Designing a minibinder against a Thermoleophilia metallopeptidase family protein

The surface that this minibinder covers is made of an exposed strand, the helical segments beside it and a neighboring glycine-rich loop. It belongs to a metallopeptidase family protein from Thermoleophilia.

Target sequence: MPTQAEFEVLVGNAMDLVPEPFREALEEVAVVVEAYGPPHMGPLFGLYQGVPRTRPEGSGFGQLPPRITLYMHPMVDRFHDPGQLIEQIRITLLHELGHHLGMDEQQLEELGYG

Starting binder, 94 residues: MSREEREERRFEEIMREYEEAVRRVAEEEGVSEEKLRELLEGGRNLLRQILELRVVWLRSKKLVRELEELGYSERIIELLVEAIRRVIRMLSSR

Backbone model:
């Protein structure tokens, strides 16, 4: 079981594997790691929180940009091989970046990021 | 001293250095008192959120564009970008 610090290293490795156009989108979000997801939502790997890219009014200085949260324990409990874990982190990032780009769940599934 | 207390002390040190540098450059550039206050308030709020949410990764490209649109100089923008980098590095070093 990796520590949170070790998991964060794997997140960095996964970010290096994010292809365009998602790599550019990654520069528009903050990434956060949490140990567990919300208890009422079941085991989530990640969550996108923020203002939709399609121009909502009211972004001001001093607010954190939209964020992607990665949930460590749901992933490390299921993916024990480091290579599989890095790949799942990458897929989770792509899924949440897809939400940042305005994709729905069907679009994400069609790209293999569901 | 607990890790949390050490992180808070280091964060306040980073914050103090950032705000002092911003005030110095703003004075040199003739930035209005109102614009300086907005910058300091926004910067403190942003840096505090980075600390509290324990952000592990953030690029500044969108933030830089937003600050440029608000009329802040490259010098001032760079001070905030460096402060962000310092807080994230602090969180990563544990």
């Amino acid at each position: 079981m990796p520590t949170q610090a070790e998991f964060e290293v794997l997140v960095g490795n996964a970010m290096d594997l994010v292809p365009e156009p998602f790599r550019e989108a990654l520069e528009e979000v903050a990434v956060v790691v949490e140990a567990y997801g919300p208890p009422h939502m079941g085991p989530l790997f990640g969550l996108y929180q923020g203002v939709p890219r399609t121009r909502p009014e009211g972004s001001g200085f001093g607010q954190l940009p939209p964020r992607i949260t990665l949930y460590m324990h749901p992933m490390v409990d299921r993916f024990h091989d480091p290579g599989q874990l890095i790949e799942q982190i990458r897929i989770t990032l792509l899924h949440e970046l897809g939400h940042h780009l305005g994709m729905d769940e069907q679009q994400l599934e069609e790209l293999g990021y569901g | 001293m607990s890790r949390e207390e050490r992180e808070e002390r280091r964060f306040e040190e980073i914050m103090r250095e950032y705000e002092e540098a911003v005030r110095r450059v703003a004075e040199e550039e003739g930035v209005s008192e109102e614009k300086l206050r907005e910058l300091l308030e926004g910067g403190r709020n942003l840096l505090r959120q980075i600390l509290e949410l324990r952000v592990v990764w953030l690029r500044s490209k969108k933030l830089v564009r937003e600050l440029e649109e608000l009329g802040y100089s490259e010098r001032i923008i760079e001070l905030l970008v460096e402060a962000i980098r310092r807080v994230i590095r602090m969180l990563s070093s544990r």

All structures and changes in binding described here come from computation, not from experiment. Each mutant is built on the best design so far and compared with it, and every replacement is in the binder.

What does L46P, in the binder's second helix, do? The modelled interaction gets much weaker, and the mutant is dropped. L46 lies against target G62 and L64 and forms a backbone hydrogen bond with G62. Proline lacks an amide hydrogen and tends to distort helices, which may be the cause, but the mutant cannot be placed reliably on the target.

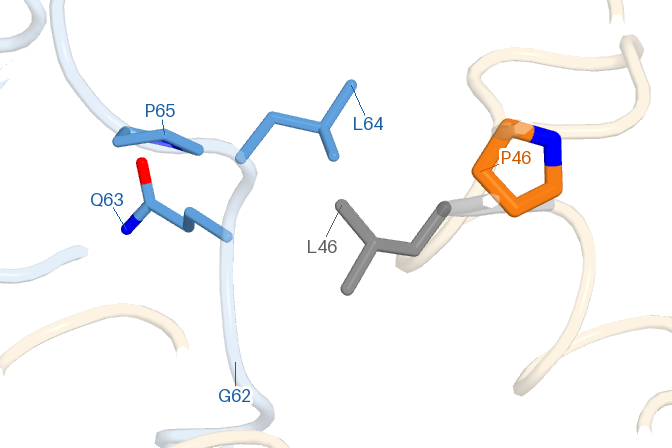
L46P near target G62, Q63, L64 and P65, with the old side chain in gray, the new one in orange and target residues in blue. These views use one predicted model apiece and draw its polar contacts as dashes; the text follows the consensus of the predictions, so the two can differ.

How does V55M, in the loop before the binder's strand, fare? It is predicted to bind much more weakly, so valine stays. V55 sits against target A30 and L64. The longer methionine may not fit there, although the prediction offers no dependable bound arrangement in which to check.

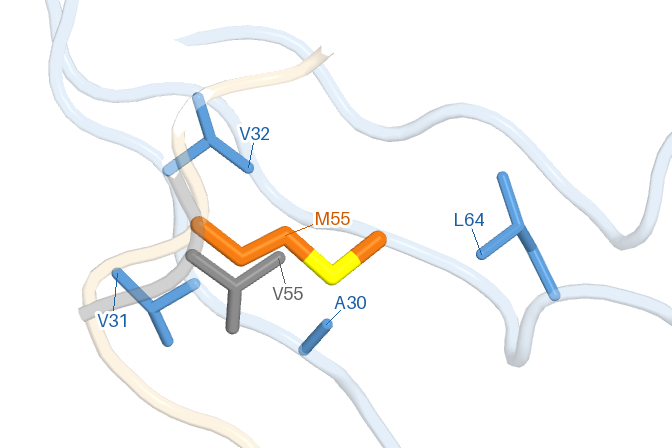
V55M beside target A30, V31, V32 and L64.

What follows from L70N in the third helix? Predicted binding is about the same, and the replacement is not kept. Leucine touches target F61, whereas asparagine finds no lasting partner. Elsewhere, binder K61 gains contact and a backbone hydrogen bond with target E27. Either that compensates, or L70 contributes little.

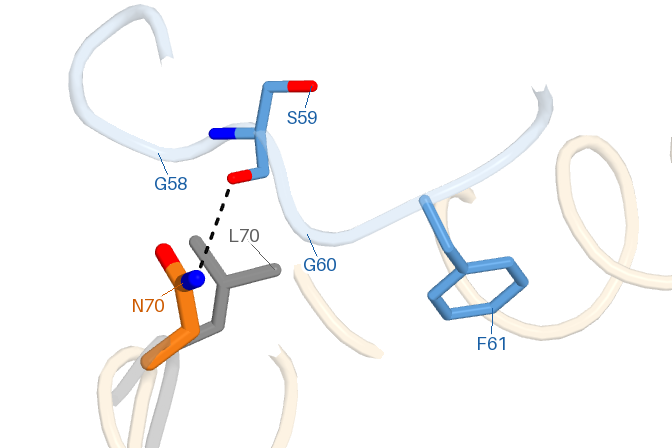
L70N with target G58, S59, G60 and F61.

What is the effect of L63I, earlier in that helix? This mutant is expected to be a stronger binder and becomes the best design so far. Leucine rests on target F61, while isoleucine only grazes target P65. The contacts do not explain the gain.

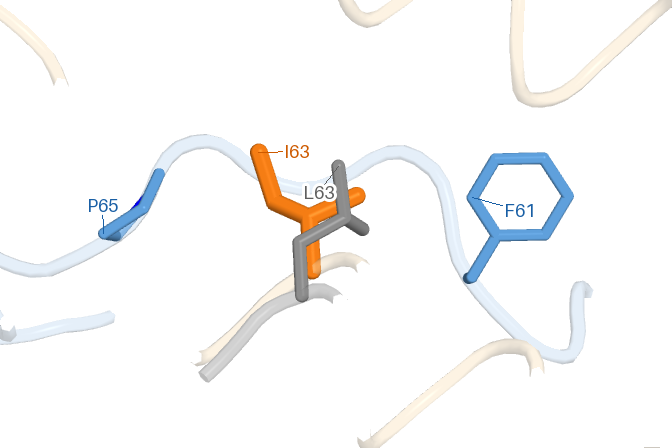
L63I with target F61 and P65.

How does L80V, in the fourth helix, compare? The modelled interaction gets stronger, and V80 is carried forward. Both side chains touch target F61, but binder E38 and L46 now reach that ring too. The smaller valine may let the surrounding helices close around it more snugly.

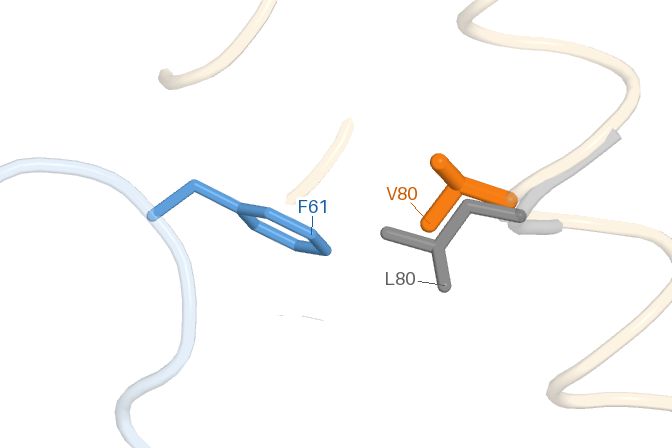
L80V beside target F61.

What happens with L53Y/V56I, in the second helix and the strand? Predicted binding hardly changes, and neither replacement is kept. Tyrosine retains leucine's contact with target R67 and adds target L64. Isoleucine keeps valine's contacts with target E8 and V31, including the backbone bond to V31, but loses V33. Binder Q49 moves its hydrogen bond from the backbone of target G62 to that of L64. These exchanges may roughly cancel.

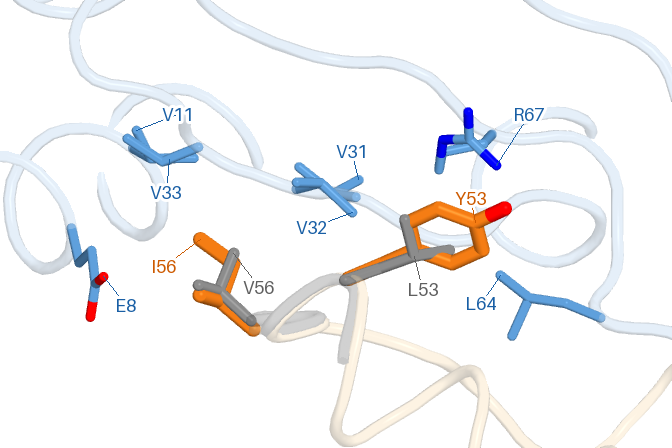
L53Y/V56I among target E8, V31, V33, L64 and R67.

What does R59G/K62I do where the strand meets the third helix? The mutant is predicted to bind more tightly, and both replacements are adopted. R59 leans on target E27, whereas G59 forms a backbone hydrogen bond with target V29, extending the pairing between the strands. K62 only brushes the target, but I62 lies against its E28 and P65 and bonds backbone to backbone with its E27.

Nearby, binder W57 and S60 gain hydrogen bonds to target L26 and E27, respectively, and binder R65 forms a salt bridge with target E28. Binder V55 and I63 give up their respective contacts with target A30 and P65. Glycine plausibly allows the backbones to approach more closely, though the credit cannot be divided between the replacements.

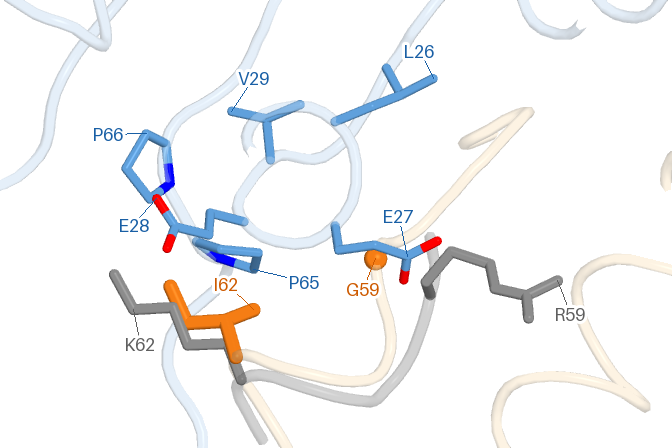
R59G/K62I with target L26, E27, E28, V29, P65 and P66.

Where does G42V/S60A, in the second and third helices, lead? It is expected to be a much weaker binder and is discarded. G42 lies just within reach of target F61 and G62, and valine makes fuller contact with F61. A60 keeps serine's backbone hydrogen bond to target E27. However, the bond from binder I62 to target E27 and the salt bridge from binder R65 disappear. Added bulk at position 42 could shift the binder, or losing serine could unsettle the start of the third helix.

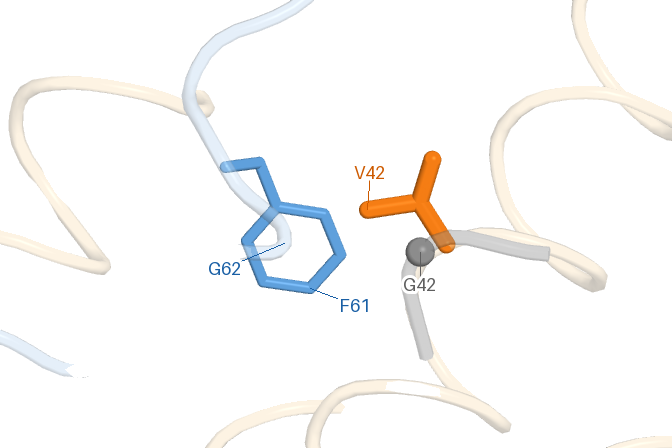
G42V next to target F61 and G62.

How does the design respond to L67Y in the third helix? The modelled interaction gets weaker, so leucine remains. Tyrosine still touches target F61, but binder L46 loses that ring, binder L70 loses target G60, and binder I62 loses its bond to target E27. Despite new contacts between the second helix and the target loop, the larger side chain seems to disturb the fit around F61.

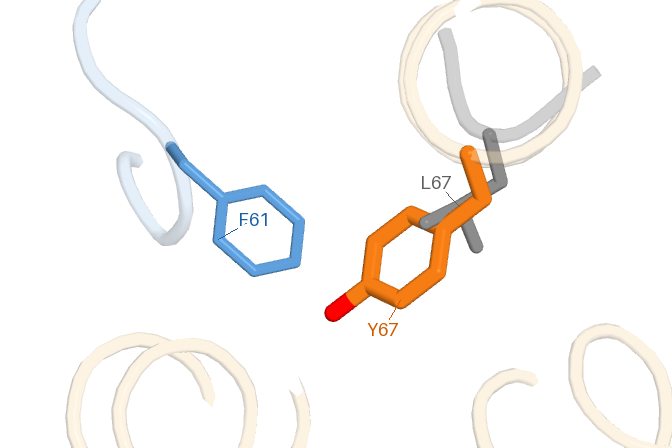
L67Y beside target F61.

What about K61R, near the start of the third helix? Predicted binding stays level, and the mutant is set aside. Lysine touches target E27. Arginine keeps that contact and adds a backbone bond to E27 and a salt bridge with target E24. Its charge suits this acidic patch, but exposed salt bridges compete with water and may bring little net benefit.

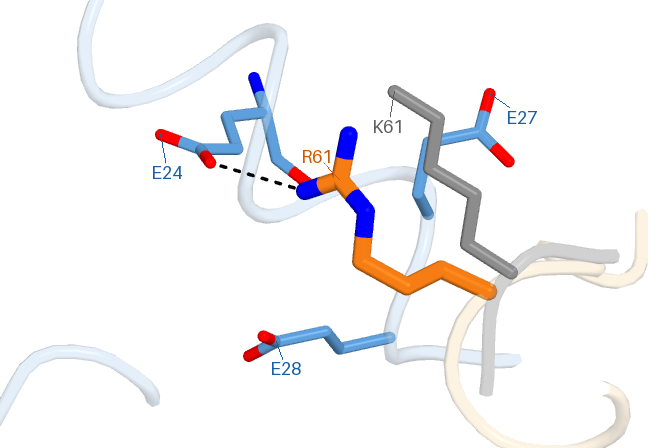
K61R with target E24, E27 and E28.

What comes of W57L/K61Y, in the strand and third helix? The pair is predicted to bind much more weakly and is rejected. Tryptophan spans target M15, L26, E27 and V31 and donates a hydrogen bond to the L26 backbone. Leucine preserves the strand pairing and the hydrophobic partners but loses that bond and the E27 contact. Y61 touches target E27, as lysine does, and adds a backbone bond to it, while binder R65 loses its salt bridge. Removing the tryptophan ring is a plausible cause, but it is not tested alone.

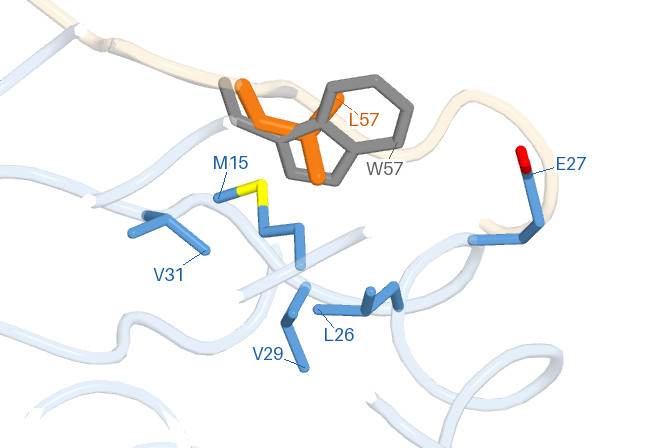
W57L among target M15, L26, E27, V29 and V31.

How does L53Y/G59R, in the second helix and strand, turn out? The modelled interaction gets far weaker, and the pair is dropped. Y53 again adds target L64 to its contact with R67. The restored arginine touches target E27 but gives up the backbone bond to V29, and binder W57, S60 and I62 lose hydrogen bonds as well. Since L53Y was tolerated alongside V56I, G59R is the likelier cause.

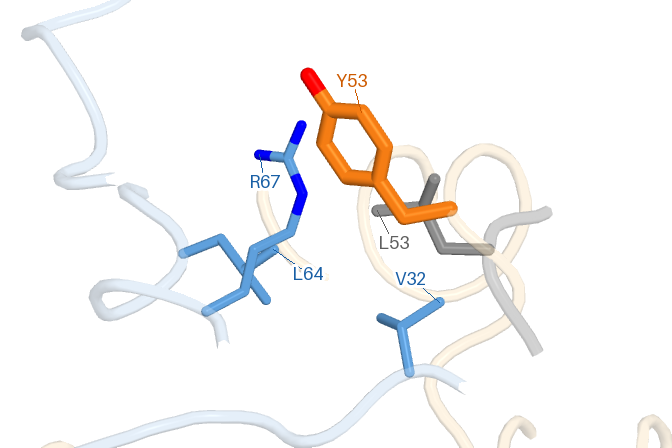
L53Y with target V32, L64 and R67.

What results from L53F/E66L, in the second and third helices? A weaker binder is expected, so neither replacement is retained. Phenylalanine trades leucine's contact with target R67 for one with L64. L66 settles against target F61, which glutamate only skims, and binder L70 loses target G60. New hydrophobic contact is apparently not enough, and either replacement could be responsible.

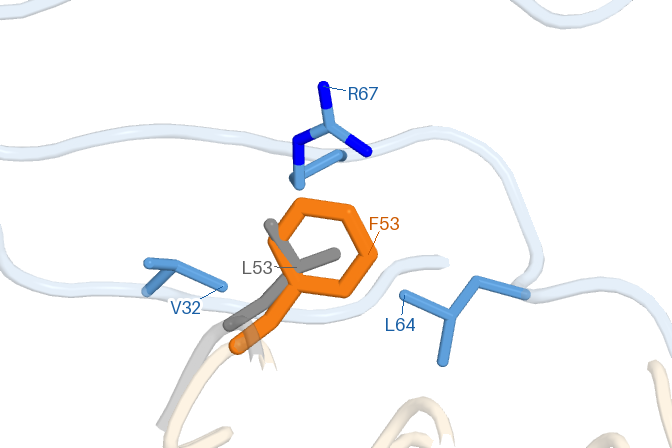
L53F with target V32, L64 and R67.

How does L39T/G59R, in the second helix and strand, perform? It is predicted to bind far more weakly and is not pursued. Position 39 has only marginal contact with target F61, as either leucine or threonine. R59 again exchanges the bond to target V29 for contact with E27, while binder S60 and I62 lose their bonds to E27 and binder L46 leaves target F61. Similar losses with different partner replacements strengthen the inference that glycine matters here.

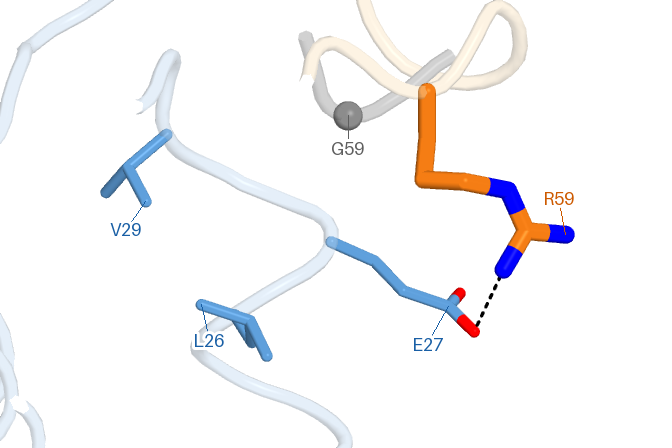
G59R beside target L26, E27 and V29.

What does W57Y/L58R do within the strand? The modelled interaction gets much weaker, and the best design so far stands. Tyrosine keeps tryptophan's hydrophobic partners but hydrogen-bonds to target E27 instead of the L26 backbone. Arginine takes over leucine's place against target A30 and P65, bringing a charge to a nonpolar site. Binder I62 also loses its bond to target E27. The smaller ring, the charge or both could account for the decline.

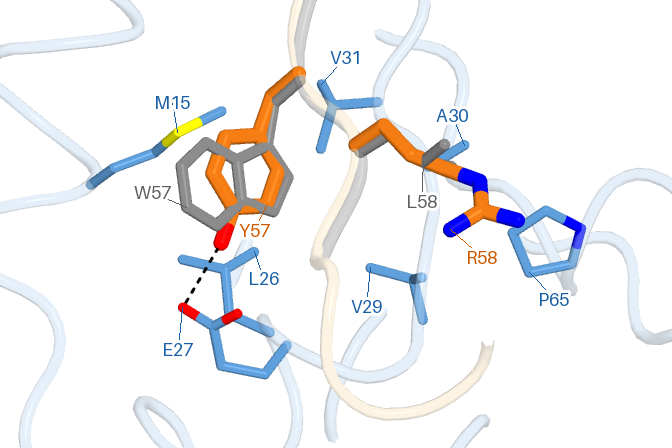
W57Y/L58R among target M15, L26, E27, A30, V31 and P65.

What is the outcome of L58F/K61R, in the strand and third helix? This mutant is predicted to bind more tightly and becomes the best design so far. Phenylalanine rests on target P65 without leucine's contact to A30. Where lysine touches target E27, arginine adds a backbone bond to it and salt bridges with target E24 and E28. Binder Q49 and I62 gain contact with target L64 and P66, respectively, although binder W57 and I62 lose interactions with E27. Because K61R alone made little difference, the gain probably needs F58, by itself or together with arginine. Aromatic rings often stack well on proline.

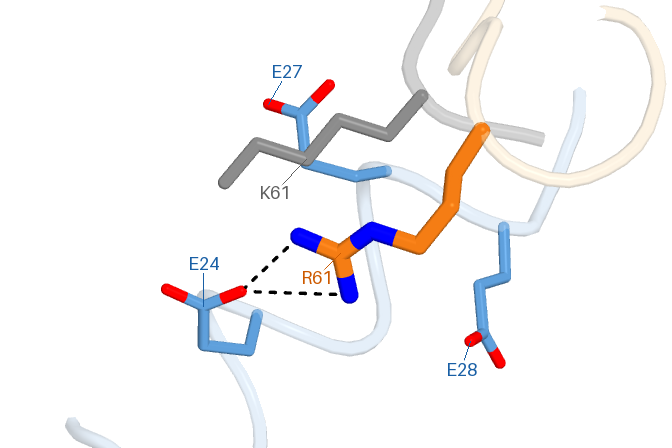
K61R near target E24, E27 and E28.

How does V55F, in the loop before the strand, affect the design? It is expected to be a weaker binder, and valine is retained. V55 now only lightly touches target A30, V31 and V32, while phenylalanine presses against A30, V32 and P65. Binder W57 and S60 gain interactions with target E27, but binder L46 loses target G62 and L64. The ring may wedge the second helix away from the target loop, and excess bulk would also fit the methionine result.

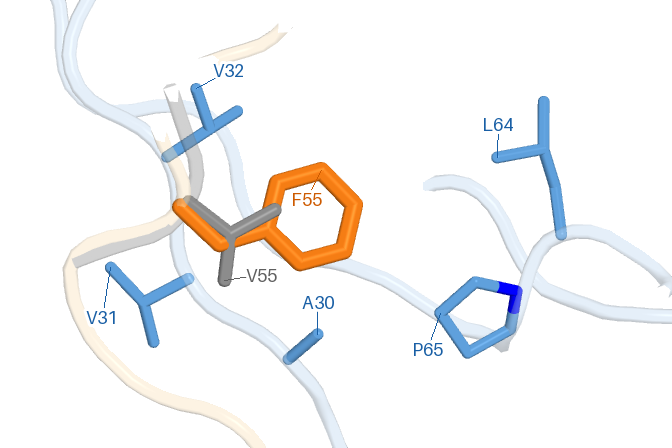
V55F among target A30, V31, V32, L64 and P65.

What does L67E bring to the third helix? The modelled interaction gets much weaker, so the replacement is discarded. Leucine lies against target F61, whereas glutamate has no persistent target contact. Binder E38 also loses F61, although binder L39 gains it. A charged group probably suits the hydrophobic lining around this ring poorly.

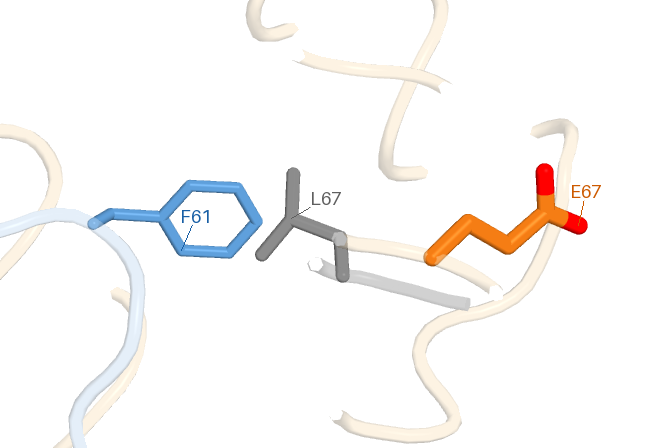
L67E with target F61.

The best design overall carries L58F/R59G/K61R/K62I/L63I/L80V. It is predicted to bind much more tightly than the starting design, and its interface is modelled with confidence.

Final binder: MSREEREERRFEEIMREYEEAVRRVAEEEGVSEEKLRELLEGGRNLLRQILELRVVWFGSRIIVRELEELGYSERIIELVVEAIRRVIRMLSSR

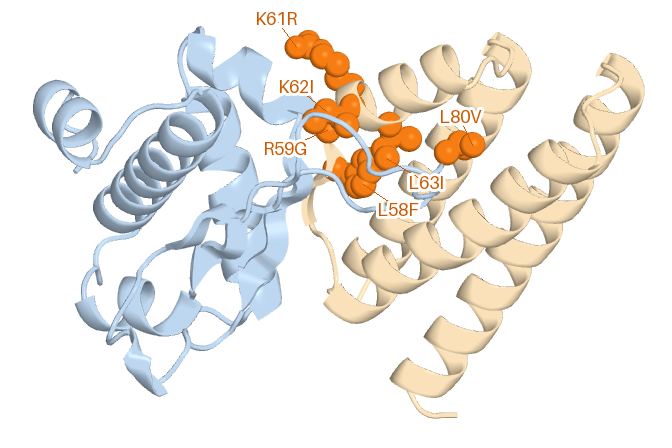
The whole final complex, with the target in pale blue, the binder in pale orange and the side chains that differ from the start as orange spheres.

Against this target, the predictions favor a binder strand that pairs with target V29 and V31. Binder V56 and W57 supply backbone bonds and hydrophobic contact, with tryptophan also bonding to the backbone of target L26. A nonpolar residue at binder position 58, phenylalanine in the best design, covers target P65, and glycine at 59 appears to let the pairing continue. Just beyond it, binder S60 and I62 lie along target E27 and E28, while binder R61 and R65 offer positive charge to target E24 and E28.

At the target loop, the predictions favor aliphatic side chains of modest size around F61, supplied by binder L46, L67 and V80, with binder Q49 bonding to the backbone of target G62. They disfavor proline at binder position 46, larger residues at 55, and tyrosine or glutamate at 67. Paired replacements also caution, less directly, against a smaller residue at 57, charge at 58, arginine at 59, and valine at 42 combined with alanine at 60. An added contact is most promising when it preserves both the strand pairing and the fit around target F61.